Mutating a nanobody against the RNA-binding protein KhpA

The surface of KhpA covered by this nanobody ran from a pair of helices, across the loop between them, and out onto a neighbouring sheet. It offered exposed arginines, several glutamates and patches of aliphatic side chains. KhpA is a bacterial protein, and the sequence used may be a single domain of it. All structures and outcomes described here were computed, and none was measured in an experiment.

Target sequence: MKELLHYIVEFLVDSPKEIQITEVKGEGTLILELAVKPDDIGKVIGREGQTVRAIRTILNAASGNTGKRVVLEILE

Starting nanobody sequence: QVQLVESGGGLVQAGGSLRLSCAASGFTGSILDIHWYRQAPGKEREWVAAIFIYTGSIHYADSVKGRFTISRDNAKNTVYLQMNSLKPEDTAVYYCNVDEMDDDGELYAYWGQGTQVTVSA

Structure prediction before any mutation:
């Protein structure tokens, strides 16, 4: 999941070397905490939230075999 | 069932302040994040600020950093946008947006009707 998220975000941001992803496991939930350069946060969110919603859709579709819900959150 | 109600807009002179509110109700799933967007006449809607519920992290567009503050009152399920040092360029309709995920991982997006902010020179 972490590698999939990193791959997608590499194409969205201007500073891909600043991408940091942390996995935090909870009960029935996997939290992916994404950090990017502050100037790139809007690129990850996208117009009207379309980009972050598309990423979440892909991550949850890819996680279907694990039985866990995937939550993407952006760190400060 | 889901309702997002923005309030607090109005007319203010440049350099002034306004506080916007977004009251949220009727959610049955997990609220993931709450955003403020704005749309000026003749322009596309642009992202302004976000609060991410799981981590509590807060982010701002470059154009508003240092001037706007997003906050949340969990007891009232309300999000605020404190706008200071307002400029004519901040004139727009401001929208509250909430992303929700249900237990099956299905995603839903909700928008308020917007509140007008007008900043005169």

Residues are numbered sequentially along each chain, without an antibody numbering scheme. In the starting design, the first current lead, the binder's CDR2 lay along the target strand carrying Glu73 and Ile74. CDR1 and CDR3 faced the target's Arg53, Arg56 and Arg69, while framework residues covered the target from Gly42 to Gly49.

Trial 1 put isoleucine in place of Tyr54 in CDR2. The tyrosine had rested against the target's Ile31 and Glu73, with a backbone hydrogen bond to Glu73. Predicted affinity was about the same, and the mutation was not kept. Isoleucine preserved the backbone bond and traded target Ile31 for Val71, suggesting that the aromatic ring was dispensable.

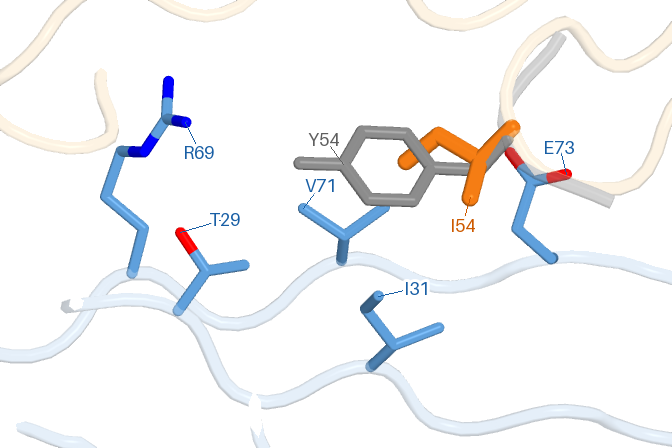
Isoleucine in place of Tyr54 near target Ile31, Val71 and Glu73, with the old side chain gray, the new one orange and target residues blue. Throughout, dashed lines are the polar contacts of just the one model drawn; the text goes by what most predictions agree on, which may be fewer bonds.

Trial 2 placed two mutations in CDR3, asparagine in place of Asp99 and aspartate in place of Ala109. Asp99 had formed salt bridges with the target's Arg53 and Arg56, and Ala109 had leaned on Arg53. Computed binding went up, and this design became the current lead. Asn99 only grazed the arginines, but Asp109 formed a salt bridge with Arg53, and the binder's Met101 reached target Val71. The negative charge had in effect moved, perhaps to a better spot, though neither mutation could be credited alone.

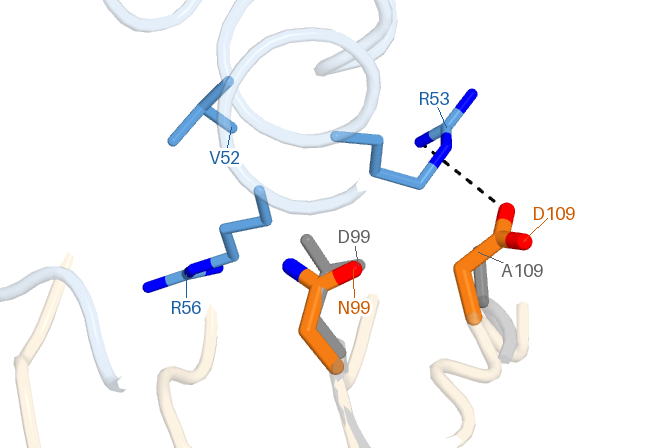
Asparagine in place of Asp99 and aspartate in place of Ala109, with target Arg53 and Arg56.

Trial 3 tried tyrosine in place of the binder's Asn99, which sat at the fringe of target Arg53 and Arg56. The calculation strongly disfavored it, and it was dropped. No reliable binding arrangement emerged, possibly because a large ring could not fit beside the arginines.

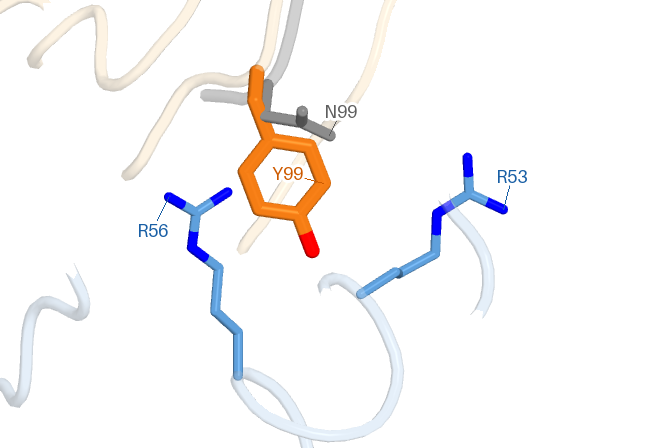
Tyrosine in place of Asn99, with target Arg53 and Arg56.

Trial 4 combined tyrosine in place of Ile58 in CDR2 with isoleucine in place of Asp102 in CDR3. Ile58 had just brushed the target's Glu76, and the backbone of Asp102 had hydrogen-bonded to target Arg69. Computed binding was essentially unchanged, so the current lead stayed. Both new residues made only marginal contact. The bond to Arg69 disappeared and CDR2 gained some contacts while losing others, which may have evened out.

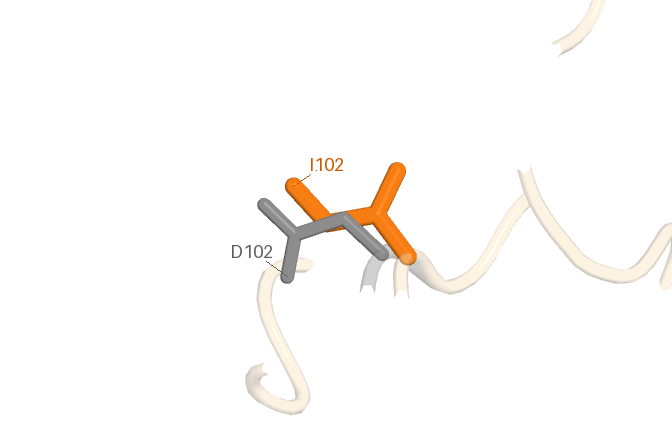
Isoleucine in place of Asp102, with no target residue close enough to be drawn.

Trial 5 introduced valine in place of Asp33 in CDR1 and phenylalanine in place of Ile53 in CDR2. Asp33 had held a salt bridge with target Arg56, whereas Ile53 had scarcely met target Glu73. Predicted affinity was much lower, and the pair was discarded. The model could not place this variant with confidence. Removing the arginine's charge partner was a plausible cause, but the bulkier phenylalanine could also have contributed.

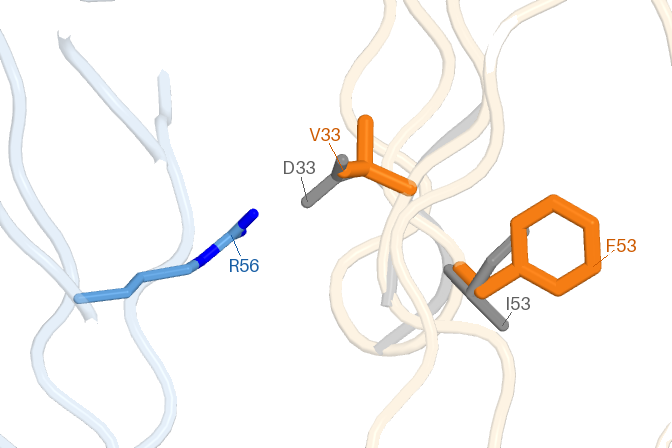
Valine in place of Asp33 and phenylalanine in place of Ile53, overlaid on the earlier design's pose, with target Arg56.

Trial 6 tested tyrosine in place of Leu32, a CDR1 residue nestled against the target's Arg56 and Val71. Computed binding went down, and leucine was retained. The variant's position on the target was uncertain. The space between the arginine and the valine may have suited leucine's shape better than a rigid ring.

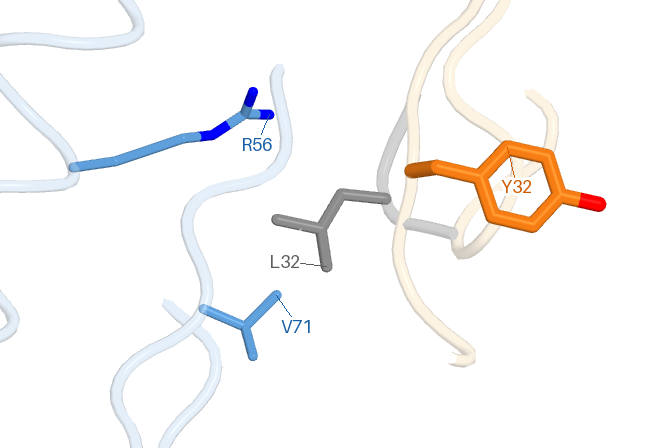
Tyrosine in place of Leu32, with target Arg56 and Val71.

Trial 7 put histidine in place of Phe52, whose ring lay in CDR2 against target Glu73 and Ile74. This mutation was heavily disfavored by the calculation and was not kept. No dependable pose was found. Histidine is smaller and more polar, so it probably made a poorer cover for the hydrophobic Ile74.

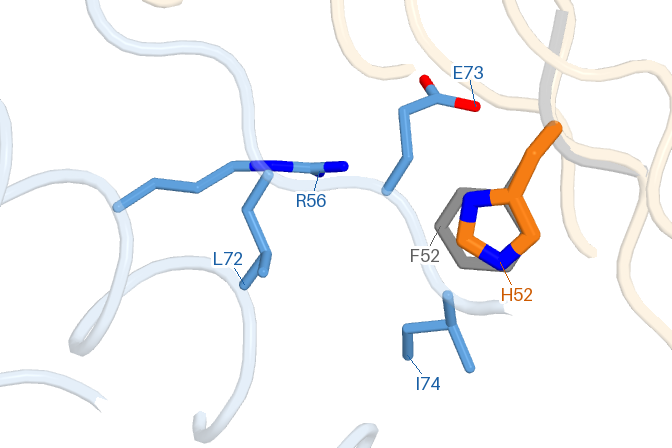
Histidine in place of Phe52, overlaid on the earlier design's pose, with target Glu73 and Ile74.

Trial 8 paired isoleucine in place of Leu32 with glutamine in place of Met101 in CDR3. Both original residues had touched target Val71, with Leu32 also on Arg56 and Met101 also on Arg69. Predicted affinity was lower, and the current lead stood. Ile32 kept only Arg56, and Gln101 hydrogen-bonded to the backbone of target Val70. New hydrogen bonds also reached the target's Arg69 and Asn60, but apparently did not make up for both positions letting go of Val71.

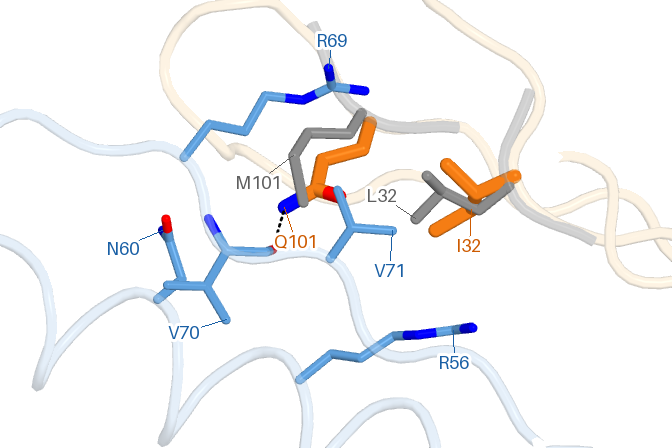
Isoleucine in place of Leu32 and glutamine in place of Met101, with target Arg56, Arg69, Val70 and Val71.

Trial 9 used arginine in place of Ser57 in CDR2, where the serine had hydrogen-bonded to the backbone of target Ile74. Computed binding fell, so serine stayed. Arginine lay against target Leu75 without that bond, while the binder's Thr55 lost Leu75 and its Met101 lost Val71. A long side chain may have unsettled the close fit along the strand.

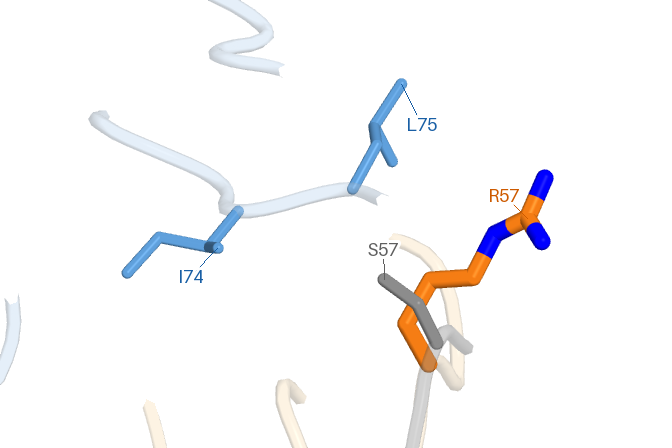
Arginine in place of Ser57, with target Ile74 and Leu75.

Trial 10 brought tyrosine in place of Asp102 and serine in place of Asp109. These CDR3 residues had supplied a backbone hydrogen bond to target Arg69 and a salt bridge to target Arg53, respectively. The calculation showed no clear preference, and neither was adopted. Ser109 hydrogen-bonded to Arg53. Tyr102 hardly touched Arg69, but the binder's Asp103 formed a salt bridge to it and Tyr54 a hydrogen bond. Both arginines thus still had polar partners, which may explain the tolerance.

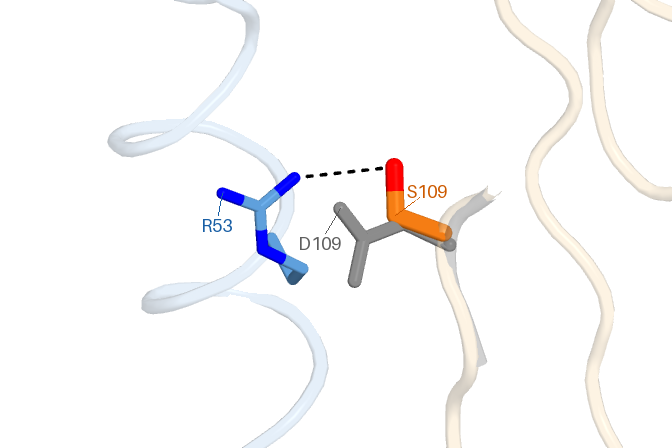
Serine in place of Asp109, with target Arg53.

Trial 11 put lysine in place of Ile58, the CDR2 residue at the edge of target Glu76. Predicted affinity was higher, and the variant became the current lead. The contacts did not explain this: lysine was also barely in touch with Glu76, and the binder's Ser57 lost its bond to target Ile74. Longer-range attraction to the acidic end of the target was one possibility, consistent with the uncharged tyrosine having brought no gain in trial 4.

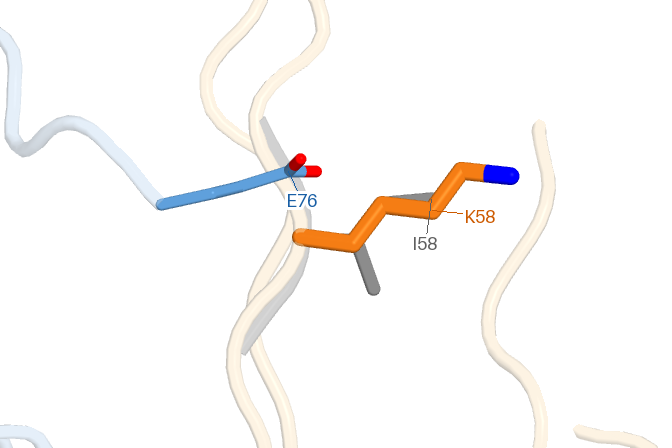
Lysine in place of Ile58, with target Glu76.

Trial 12 combined glutamate in place of Asp33 with tyrosine in place of Asp102. The first had been salt-bridged to target Arg56, and the second bonded through its backbone to target Arg69. The pair was disfavored by the calculation and set aside. Both interactions survived, but framework contacts shifted, with the binder's Trp47 leaving target Ile41 and its Trp111 leaving Glu48. Since Tyr102 had been tolerated in trial 10, glutamate's extra length was the likelier cause, although it was not isolated.

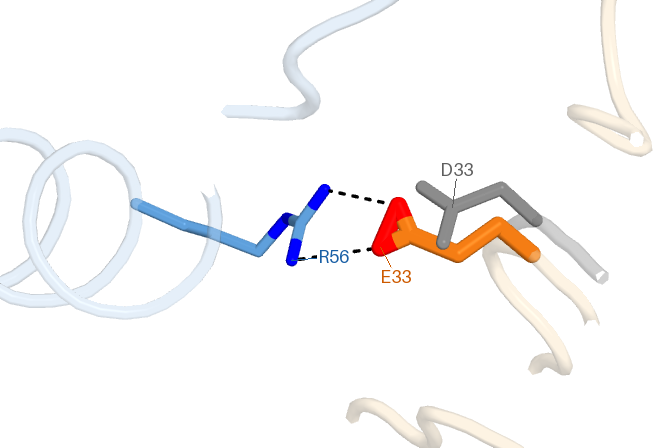
Glutamate in place of Asp33, with target Arg56.

Trial 13 tried isoleucine in place of Ser57 and tyrosine in place of Asn97 in CDR3. Ser57 now rested on target Leu75, and Asn97 had only slight contact with target Arg53. Computed binding went down sharply, and both were rejected. Ile57 touched Leu75 and Glu76, while Tyr97 remained peripheral. Some contacts appeared elsewhere, but the binder's Glu44 and Trp47 lost packing against target Arg47 and Ile41, respectively. Added bulk at either site may have shifted the binder.

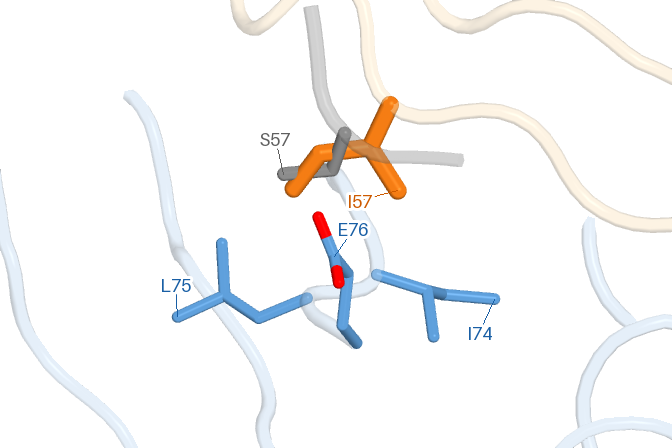
Isoleucine in place of Ser57, with target Ile74, Leu75 and Glu76.

Trial 14 introduced tyrosine in place of Asp33 and arginine in place of Tyr54. The aspartate had paired with target Arg56, and the tyrosine had contacted target Ile31 and Glu73. Predicted affinity was far lower, leaving the current lead as it was. The model settled on no trustworthy complex. As in trial 5, the acid facing Arg56 was gone, though the second mutation again prevented firm blame.

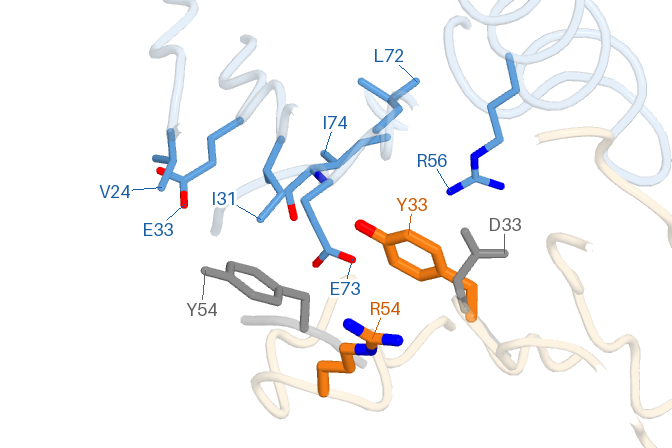
Tyrosine in place of Asp33 and arginine in place of Tyr54, overlaid on the earlier design's pose, with target Ile31, Arg56 and Glu73.

Trial 15 placed serine in place of Thr55 and valine in place of Gly56, both in CDR2. Thr55 had made backbone and side-chain hydrogen bonds to target Glu73 and touched Glu73 and Leu75. Gly56 had no persistent contact. Computed binding held about level, and the pair was not carried forward. Serine lost the packing but kept both bonds, and valine merely skimmed target Glu76. The hydroxyl seemed to matter more than threonine's methyl group.

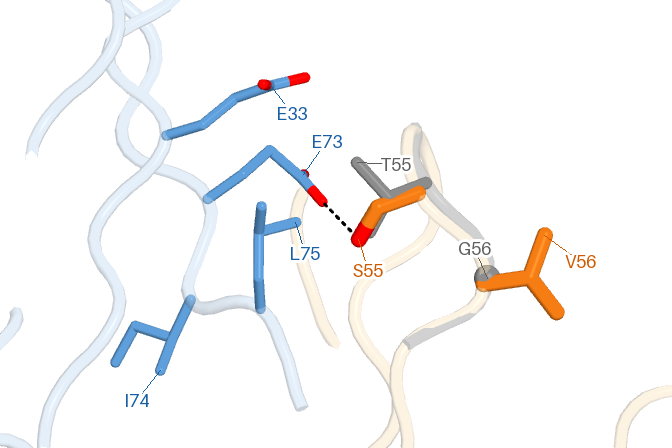
Serine in place of Thr55 and valine in place of Gly56, with target Glu73, Ile74 and Leu75.

Trial 16 used phenylalanine in place of Leu32 and valine in place of Leu107 in CDR3. Both leucines had pressed against target Arg56. The calculation disfavored this by a wide margin, and both leucines stayed. No confident placement was obtained. A ring at binder position 32 echoed trial 6, and the shorter valine may also have left the arginine less well covered.

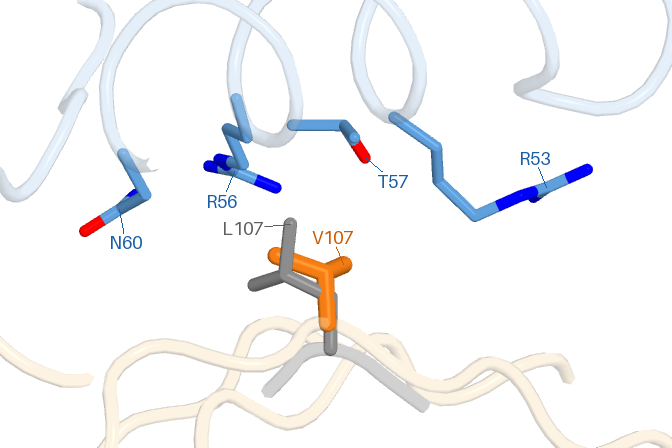
Valine in place of Leu107, with target Arg53, Arg56, Thr57 and Asn60.

Trial 17 put valine in place of the binder's Asn99, which in the current lead hydrogen-bonded to target Arg53. Predicted affinity was lower, so asparagine remained. Valine could not make that bond and only grazed target Arg56, while the binder's Asp33 came near the like-charged target Glu73. Together with trial 3, this suggested that the site preferred a small polar residue.

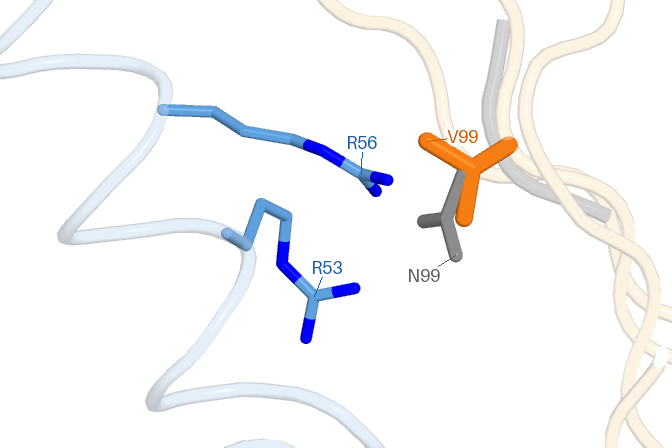
Valine in place of Asn99, with target Arg53 and Arg56.

Trial 18 combined isoleucine in place of Tyr54 with serine in place of Thr55. Both CDR2 residues had hydrogen-bonded to target Glu73 and lain against it, with Tyr54 also on target Ile31 and Thr55 on Leu75. Computed binding went up, and this became the current lead. All the hydrogen bonds to Glu73 persisted, while the Ile31 and Leu75 contacts went. Each mutation had appeared earlier without a gain, and no new contact explained this one. The smaller pair may have fitted the strand more comfortably.

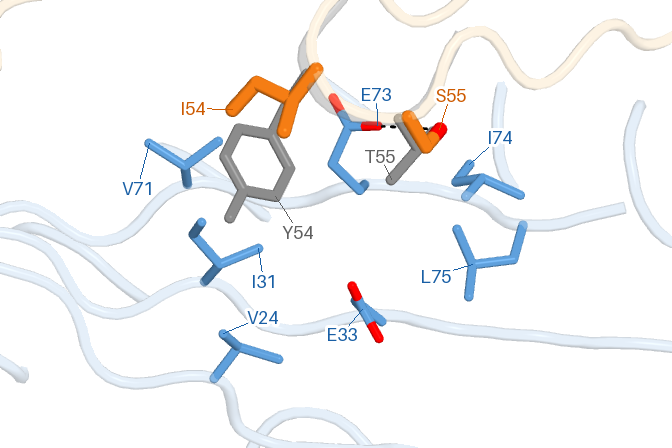
Isoleucine in place of Tyr54 and serine in place of Thr55, with target Ile31, Glu73 and Leu75.

The design from trial 18 was the best overall, carrying the new binder residues Ile54, Ser55, Lys58, Asn99 and Asp109. Its predicted affinity was much higher than that of the start, and its modelled interface was moderately confident. In that model, Lys58 made a backbone hydrogen bond to target Glu76.

Final nanobody sequence: QVQLVESGGGLVQAGGSLRLSCAASGFTGSILDIHWYRQAPGKEREWVAAIFIISGSKHYADSVKGRFTISRDNAKNTVYLQMNSLKPEDTAVYYCNVNEMDDDGELYDYWGQGTQVTVSA

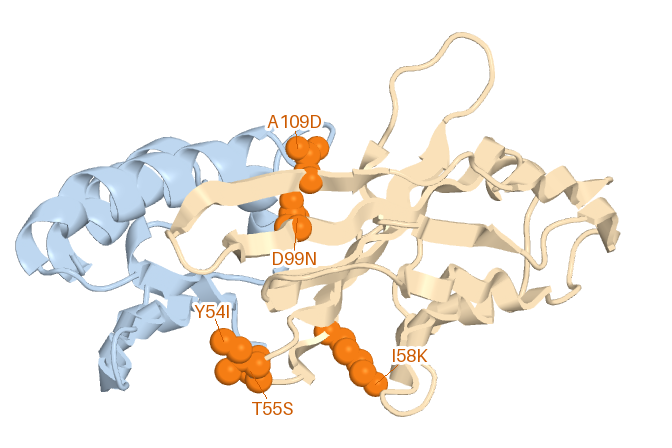
The whole final complex, with the target pale blue, the binder pale orange and the side chains that differ from the start as orange spheres.

Around the target's Arg53 and Arg56, the predictions favored a binder with short acidic or polar side chains backed by aliphatic packing. Asp33 paired with Arg56, which Leu32 and Leu107 flanked. Asp109 paired with Arg53, although serine was tolerated there in one combination, and position 99 did best with asparagine. Leu32 and Met101 covered the target's Val71 and Arg69, respectively.

Along the target strand from Glu73 to Glu76, the predictions favored the binder's hydrophobic Phe52, backbone hydrogen bonds from positions 54 and 55, small hydroxyl side chains at 55 and 57, and lysine at 58. The framework's Trp47, Tyr37 and Glu44 held the target from Ile41 to Gly49, but were never mutated. By these calculations, the things to avoid were rings at binder positions 32 and 99, valine at 99, histidine at 52, larger residues at 57 and, on the evidence of paired mutations only, any replacement of Asp33.